Q: The target is Large polyvalent protein associated domain-containing protein, possibly just one domain of it.

Target sequence: MSNKKLRIVHYPQIGAKPFEVEAGNLQEARLLYNTLADYDLFHYENRIKPDYANTTVVEEWSEEDKEWVGWSDDKTGIDDINEYFEFIKEEER

Starting nanobody, numbered sequentially along the chain: QVQLVESGGGLVQAGGSLRLSCAASGFTFIILNMAWYRQAPGKEREWVAAIDVIYNHAKYADSVKGRFTISRDNAKNTVYLQMNSLKPEDTAVYYCYVRSLGHYWGQGTQVTVSA

The two are predicted to dock like this:
Amino acid sequence: MSNKKLRIVHYPQIGAKPFEVEAGNLQEARLLYNTLADYDLFHYENRIKPDYANTTVVEEWSEEDKEWVGWSDDKTGIDDINEYFEFIKEEER
Amino acid sequence: QVQLVESGGGLVQAGGSLRLSCAASGFTFIILNMAWYRQAPGKEREWVAAIDVIYNHAKYADSVKGRFTISRDNAKNTVYLQMNSLKPEDTAVYYCYVRSLGHYWGQGTQVTVSA
């Protein structure tokens, strides 16, 4: 059971209300992060939406501050979920 | 043409204060996160503080919590680190960090806290 609340926040356009989905762990967060970003790109490339001005972020719940914050690794400060998984993969070699 | 211009470092006695600034320019994509890191001689670079640009929420490493304050000026894309109650162990090169589509680092500014 995860001790840390995580979510993905996806902004499909500048000024749009973000789409939010919770993740149960960092691996789930990575999958959701990549899927939402790729799906948005698919919409643009297939002319389902007229422009491409999106962002997708991973957030964590701060119990200390009682607020969602941008996710980052507590030791390294890495704030990119894909970079983080590459980092831990390199450390296990 | 992305530029991160750091300033405000220097020499200060223990118990003193300094304010670091980092002016960010040349970004064509939204800035998501701004942060400060530091590296003391012979040590690994460590995260100090970050501010979430979307929610404007600040977060601190345990070692500086209560003494340092991160803030930013939306109009100028500038992030600040107010450092109070400085200790010799705060001595380091302080680096500005910005997350946008990519990861951007400043050149660093030296902070030296004498006993």

All structures and binding effects here are computed predictions, not measurements.

What does N33G in the binder's CDR1 do?

A: Predicted affinity is lower. N33 hydrogen-bonds to target D79, and glycine has no side chain to do so. The mutant cannot be placed confidently on the target, which suggests that this bond helps anchor it.

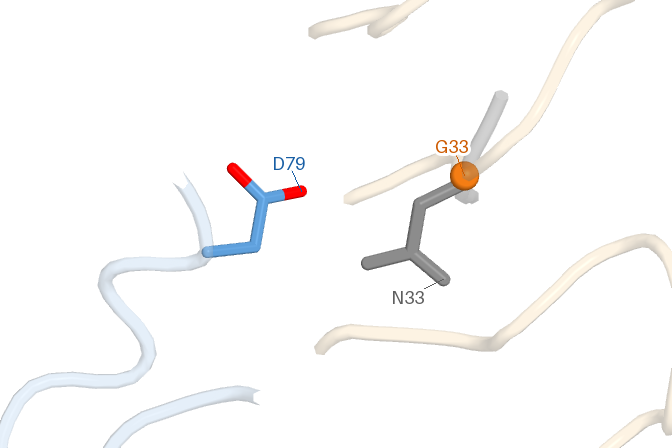
N33G beside target D79, with the old side chain gray, the new one orange and target residues blue. Each close-up shows one of several predicted models, with close polar atoms joined by dashes; the text follows the consensus of the predictions, so the two can differ.

Q: What about H57L in CDR2?

A: It lowers predicted affinity. Binder H57 hydrogen-bonds to target D65 and lies against E67 and V69. Leucine could suit the valine but offers the acids no polar partner, and no reliable complex emerges.

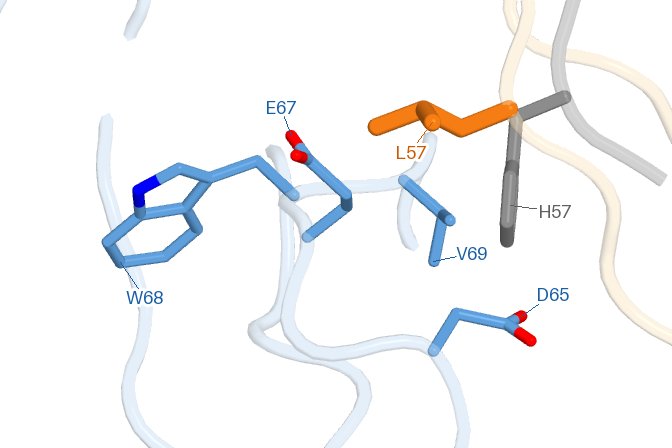
H57L with target D65, E67, W68 and V69.

Q: And R99M in CDR3?

A: The mutant has lower predicted affinity. Binder R99 forms salt bridges with target D79 and D80 and a hydrogen bond to the D79 backbone. Methionine is long but uncharged, so losing those pairings probably explains why the binding mode becomes uncertain.

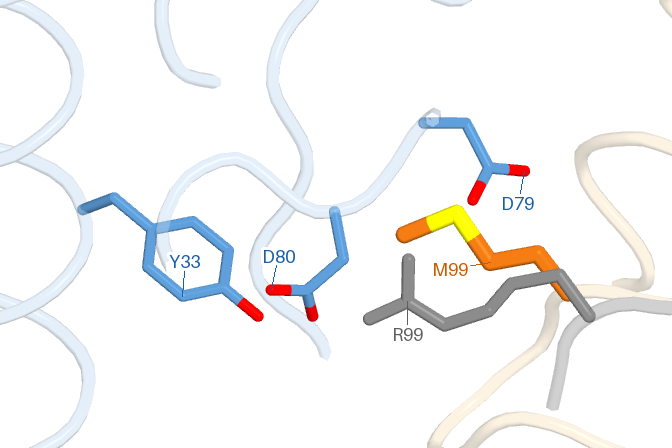
R99M near target Y33, D79 and D80.

Q: How do D52R and Y55R fare together in CDR2?

A: Predicted affinity falls. Binder D52 hydrogen-bonds to the backbone of target G70, and binder Y55 to target E59. Arginines might seem suited to an acidic surface, but this pair yields no dependable pose, and their effects cannot be separated.

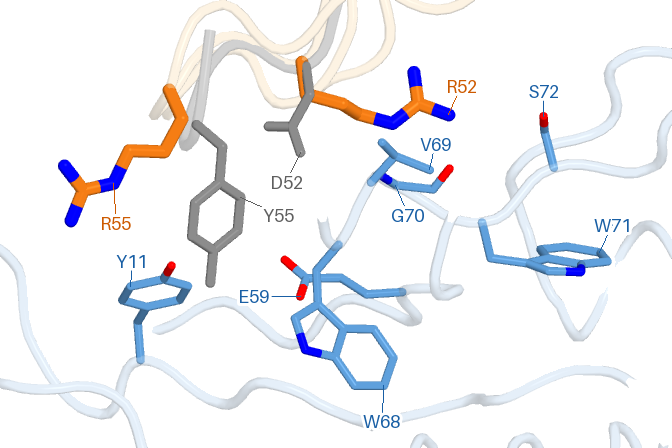
D52R and Y55R overlaid on the parent's pose, near target E59 and W68 through S72.

Q: What happens with D52E and R99N?

A: Again, predicted affinity is lower. Glutamate lengthens the binder side chain that reaches target G70, while asparagine cannot form salt bridges with target D79 and D80. Either could account for the unresolved docking.

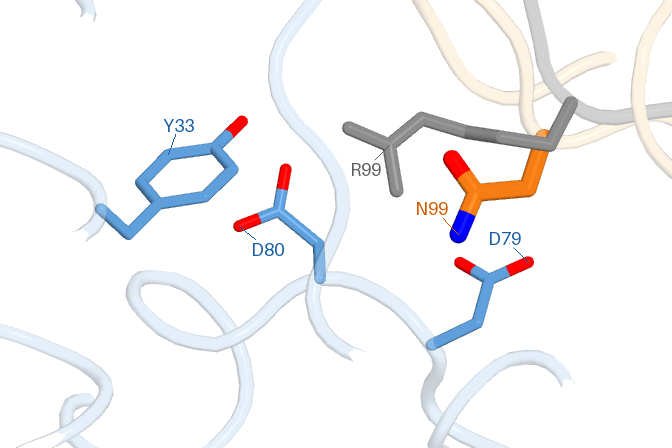
R99N overlaid on the parent's pose, with target Y33, D79 and D80.

Q: How about I54V in CDR2 with Y97L in CDR3?

A: This pair gives lower predicted affinity. Valine shortens the binder side chain touching target Y11, and leucine removes the hydroxyl that bonds to target D79. Both losses are plausible causes, but there is no trustworthy structure to distinguish them.

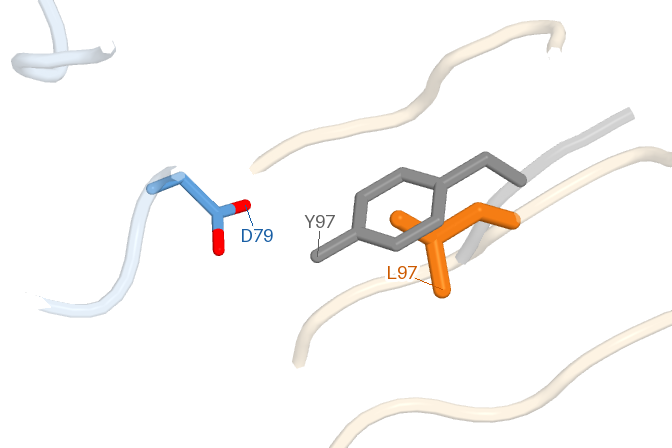
Y97L next to target D79.

Q: What does L32I do in CDR1?

A: Predicted affinity drops. Binder L32 rests against target V57. Isoleucine is similarly hydrophobic but branches closer to the backbone, which may disturb the loop. That single contact hardly explains why the whole placement becomes doubtful.

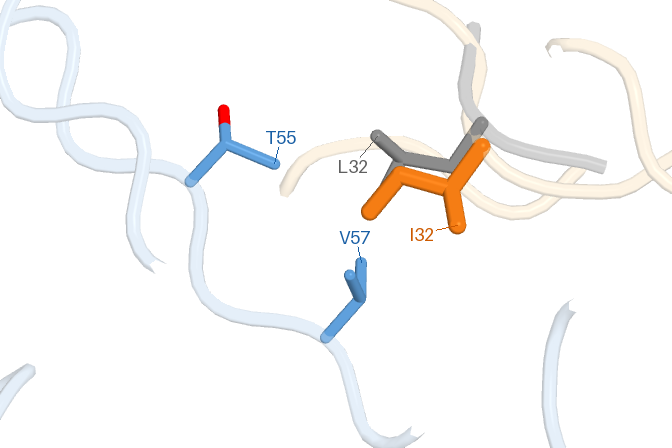
L32I with target T55 and V57.

Q: What if CDR3 takes Y97V and R99Y?

A: Predicted affinity comes out lower, with no convincing complex. Both original binder residues hold target D79, and R99 also pairs with D80. Valine has no hydrogen-bonding side chain and tyrosine no positive charge, so the acidic loop probably loses support.

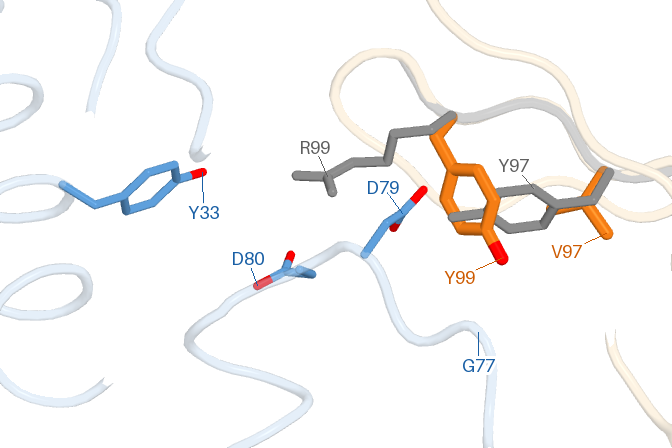
Y97V and R99Y overlaid on the parent's pose, near target G77, D79 and D80.

Q: And Y55P with R99L?

A: They lower predicted affinity and leave the pose undetermined. Proline gives up the hydrogen bond to target E59 and constrains the CDR2 backbone. Leucine gives up the salt bridges to target D79 and D80, which could be enough, judging by R99M.

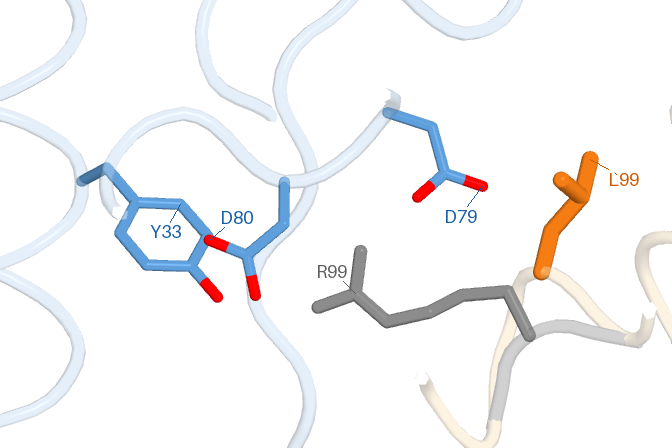
R99L overlaid on the parent's pose, beside target Y33, D79 and D80.

Q: What comes of D52L with R99Y?

A: The result is lower predicted affinity, without a credible docked structure. Leucine cannot keep the hydrogen bond to target G70, but the binder also loses its arginine beside target D79 and D80. This says little about a hydrophobic residue at 52 by itself.

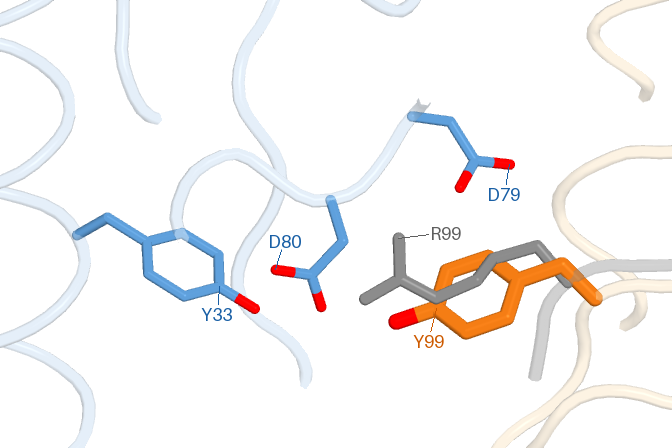
R99Y with target Y33, D79 and D80.

Q: How do Y55F and K59R in CDR2 compare with the parent sequence?

A: Predicted affinity is lower. Phenylalanine lacks the hydroxyl that bonds to target E59. Arginine keeps the charge of binder K59, but its broader tip may fit poorly where lysine pairs with target E60 and hydrogen-bonds to S72. With the pose uncertain, neither can be singled out.

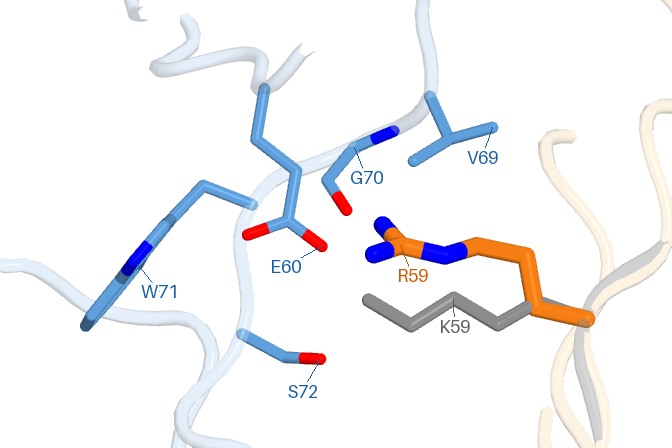
K59R overlaid on the parent's pose, near target E60 and V69 through S72.

Q: What about D52M with H103K in CDR3?

A: Predicted affinity is higher, and this mutant becomes the parent sequence. Binder H103 hydrogen-bonds to target D80 and E83, whereas lysine, reliably positive, forms salt bridges with both. M52 trades the hydrogen bond to target G70 for packing against it, and removes a negative charge facing an acidic surface. Either substitution may contribute.

Elsewhere, binder W47 gains contact with target T76 and binder Y55 with target V69 and G70, while binder F29 largely leaves target T55.

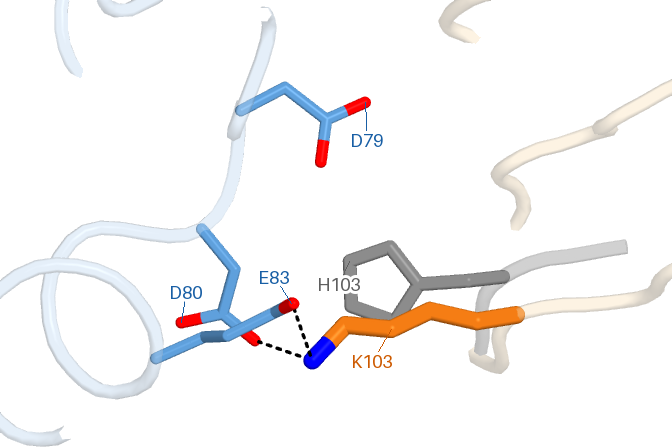
H103K with target D79, D80 and E83.

Q: What do I30W in CDR1 and Y55R do on that background?

A: Predicted affinity is far lower. Binder I30 has no stable contact with the target, while Y55 lies against target E59, V69 and G70. The mutant has no clear binding mode, so either the added bulk or the lost ring could be responsible.

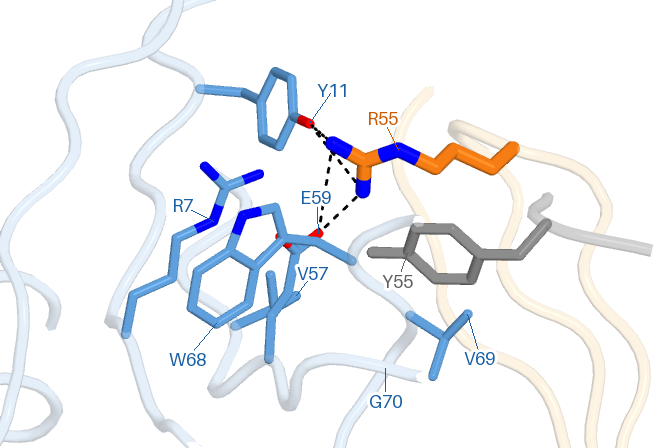
Y55R among target R7, Y11, E59, V69 and G70.

Q: And I30W alone?

A: It too gives far lower predicted affinity and no reliable pose, so the previous loss need not come from Y55R. Since binder I30 makes no lasting contact, the contacts do not explain this.

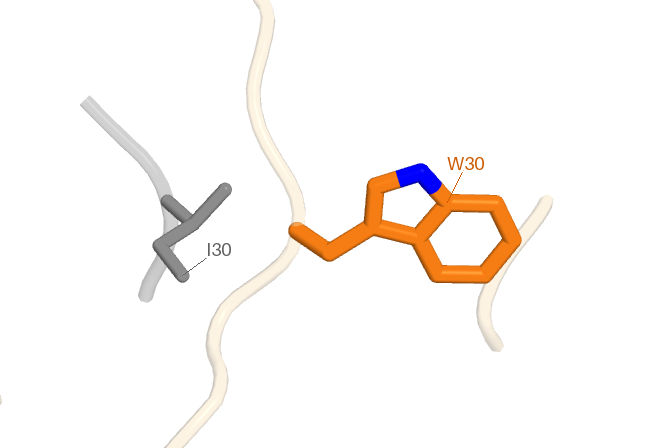
I30W overlaid on the parent's pose, with no target residue close enough to draw.

Q: What if I30W comes with L101S in CDR3?

A: Predicted affinity is about unchanged, and the parent sequence stays. Binder W30 now settles against target Y11 and I14, reasonable partners for an aromatic ring. Neither leucine nor serine at binder position 101 consistently touches the target, so why L101S offsets the loss is unclear.

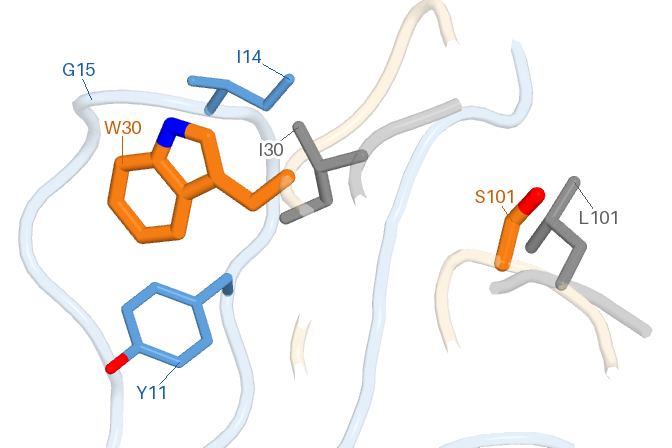
I30W and L101S, with target Y11, I14 and G15.

Q: How does F29G in CDR1 fare with Y55R?

A: The pair raises predicted affinity and is carried forward. Binder F29 only grazes target T55, so glycine sacrifices little contact. R55 replaces the tyrosine's contacts with salt bridges to target E59 and E67, plus packing and a backbone hydrogen bond at W68, though it sits near the like-charged target R7. The new pairings may help, but so may a more flexible CDR1.

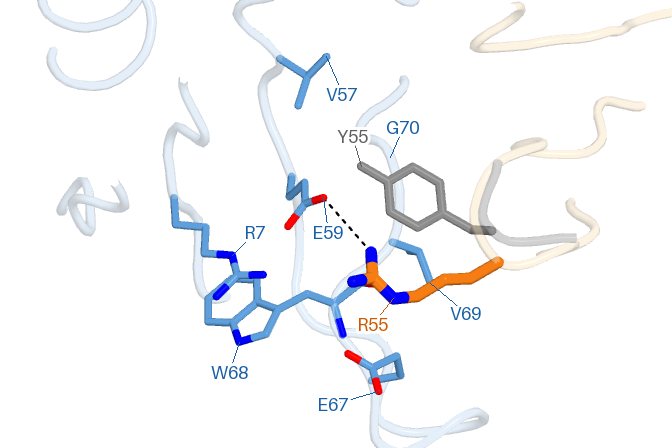
Y55R with target R7, E59, E67 and W68.

Q: What does R55G then do?

A: Predicted affinity is higher still, making this the parent sequence. The salt bridges disappear, as does the positive charge near target R7, and glycine only brushes the target. Meanwhile, binder I54 gains contacts with target V57 and V69 and a backbone-to-backbone hydrogen bond with G70. Glycine apparently lets CDR2 settle against this strand, outweighing the lost pairings.

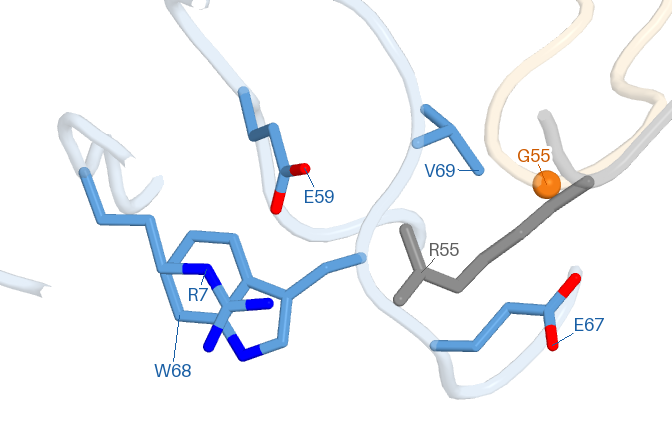
R55G near target R7, E59, E67, W68 and V69.

Q: What about I30M with G55S?

A: Predicted affinity is far lower. Binder M30, like isoleucine, makes no steady contact. S55 touches target V69, but binder I54 loses both valine contacts and its backbone bond to target G70. Even a small side chain at 55 may prevent the close fit, although I30M could share the responsibility.

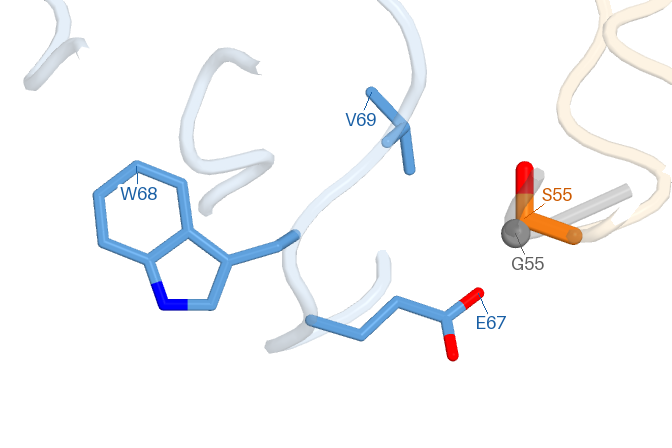
G55S beside target E67, W68 and V69.

Q: And I30W with L101S on the current parent sequence?

A: Predicted affinity stays about level, so neither is kept. Binder W30 lies against target Y11 and T55, while S101 has no persistent contact. The extra packing brings no evident net gain.

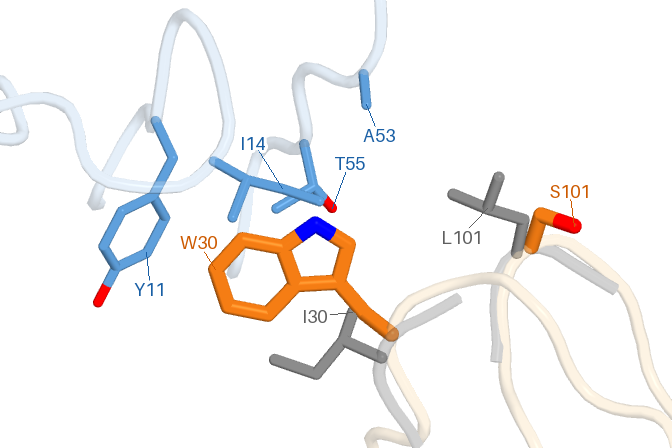
I30W and L101S, with target Y11, I14, A53 and T55.

Q: Which design is best overall?

A: The one carrying F29G, D52M, Y55G and H103K. Its predicted affinity is far higher than the starting nanobody's, and its interface is modelled with confidence.

Final sequence: QVQLVESGGGLVQAGGSLRLSCAASGFTGIILNMAWYRQAPGKEREWVAAIMVIGNHAKYADSVKGRFTISRDNAKNTVYLQMNSLKPEDTAVYYCYVRSLGKYWGQGTQVTVSA

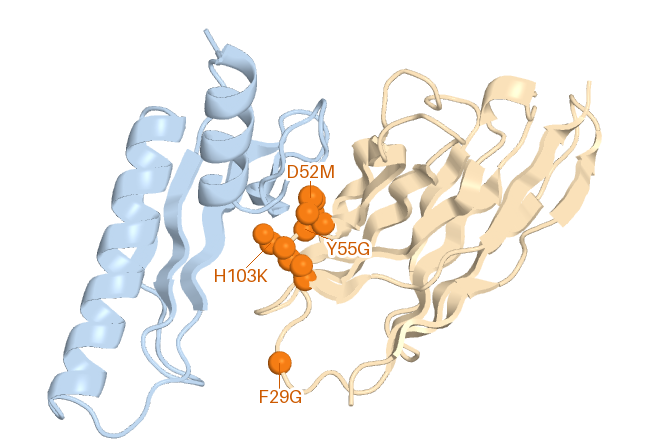
The final complex, target pale blue and binder pale orange, with side chains that differ from the start as orange spheres.

Q: What does this target want from a binder?

A: The predictions favor polar and positive partners for the target's acidic D79, D80 and E83. Binder N33 and Y97 hydrogen-bond to D79, R99 forms salt bridges with D79 and D80, and K103 with D80 and E83.

They also favor a close-fitting CDR2. Glycine at binder position 55 appears to let hydrophobic I54 meet target V57 and V69 and bond to the G70 backbone, while binder M52 covers target G70 and S72. Binder H57 supplies a hydrogen bond to target D65, and binder K59 pairs with target E60 and D74. In the framework, aromatic W47 lies along the target loop from D74 to G77.

The predictions argue against uncharged residues at binder position 99, removing the polar groups at 33 or 57, isoleucine at 32, and tryptophan at 30 without L101S. Restoring a side chain at 55 also looks unfavorable: there, a close backbone fit seems worth more than extra salt bridges.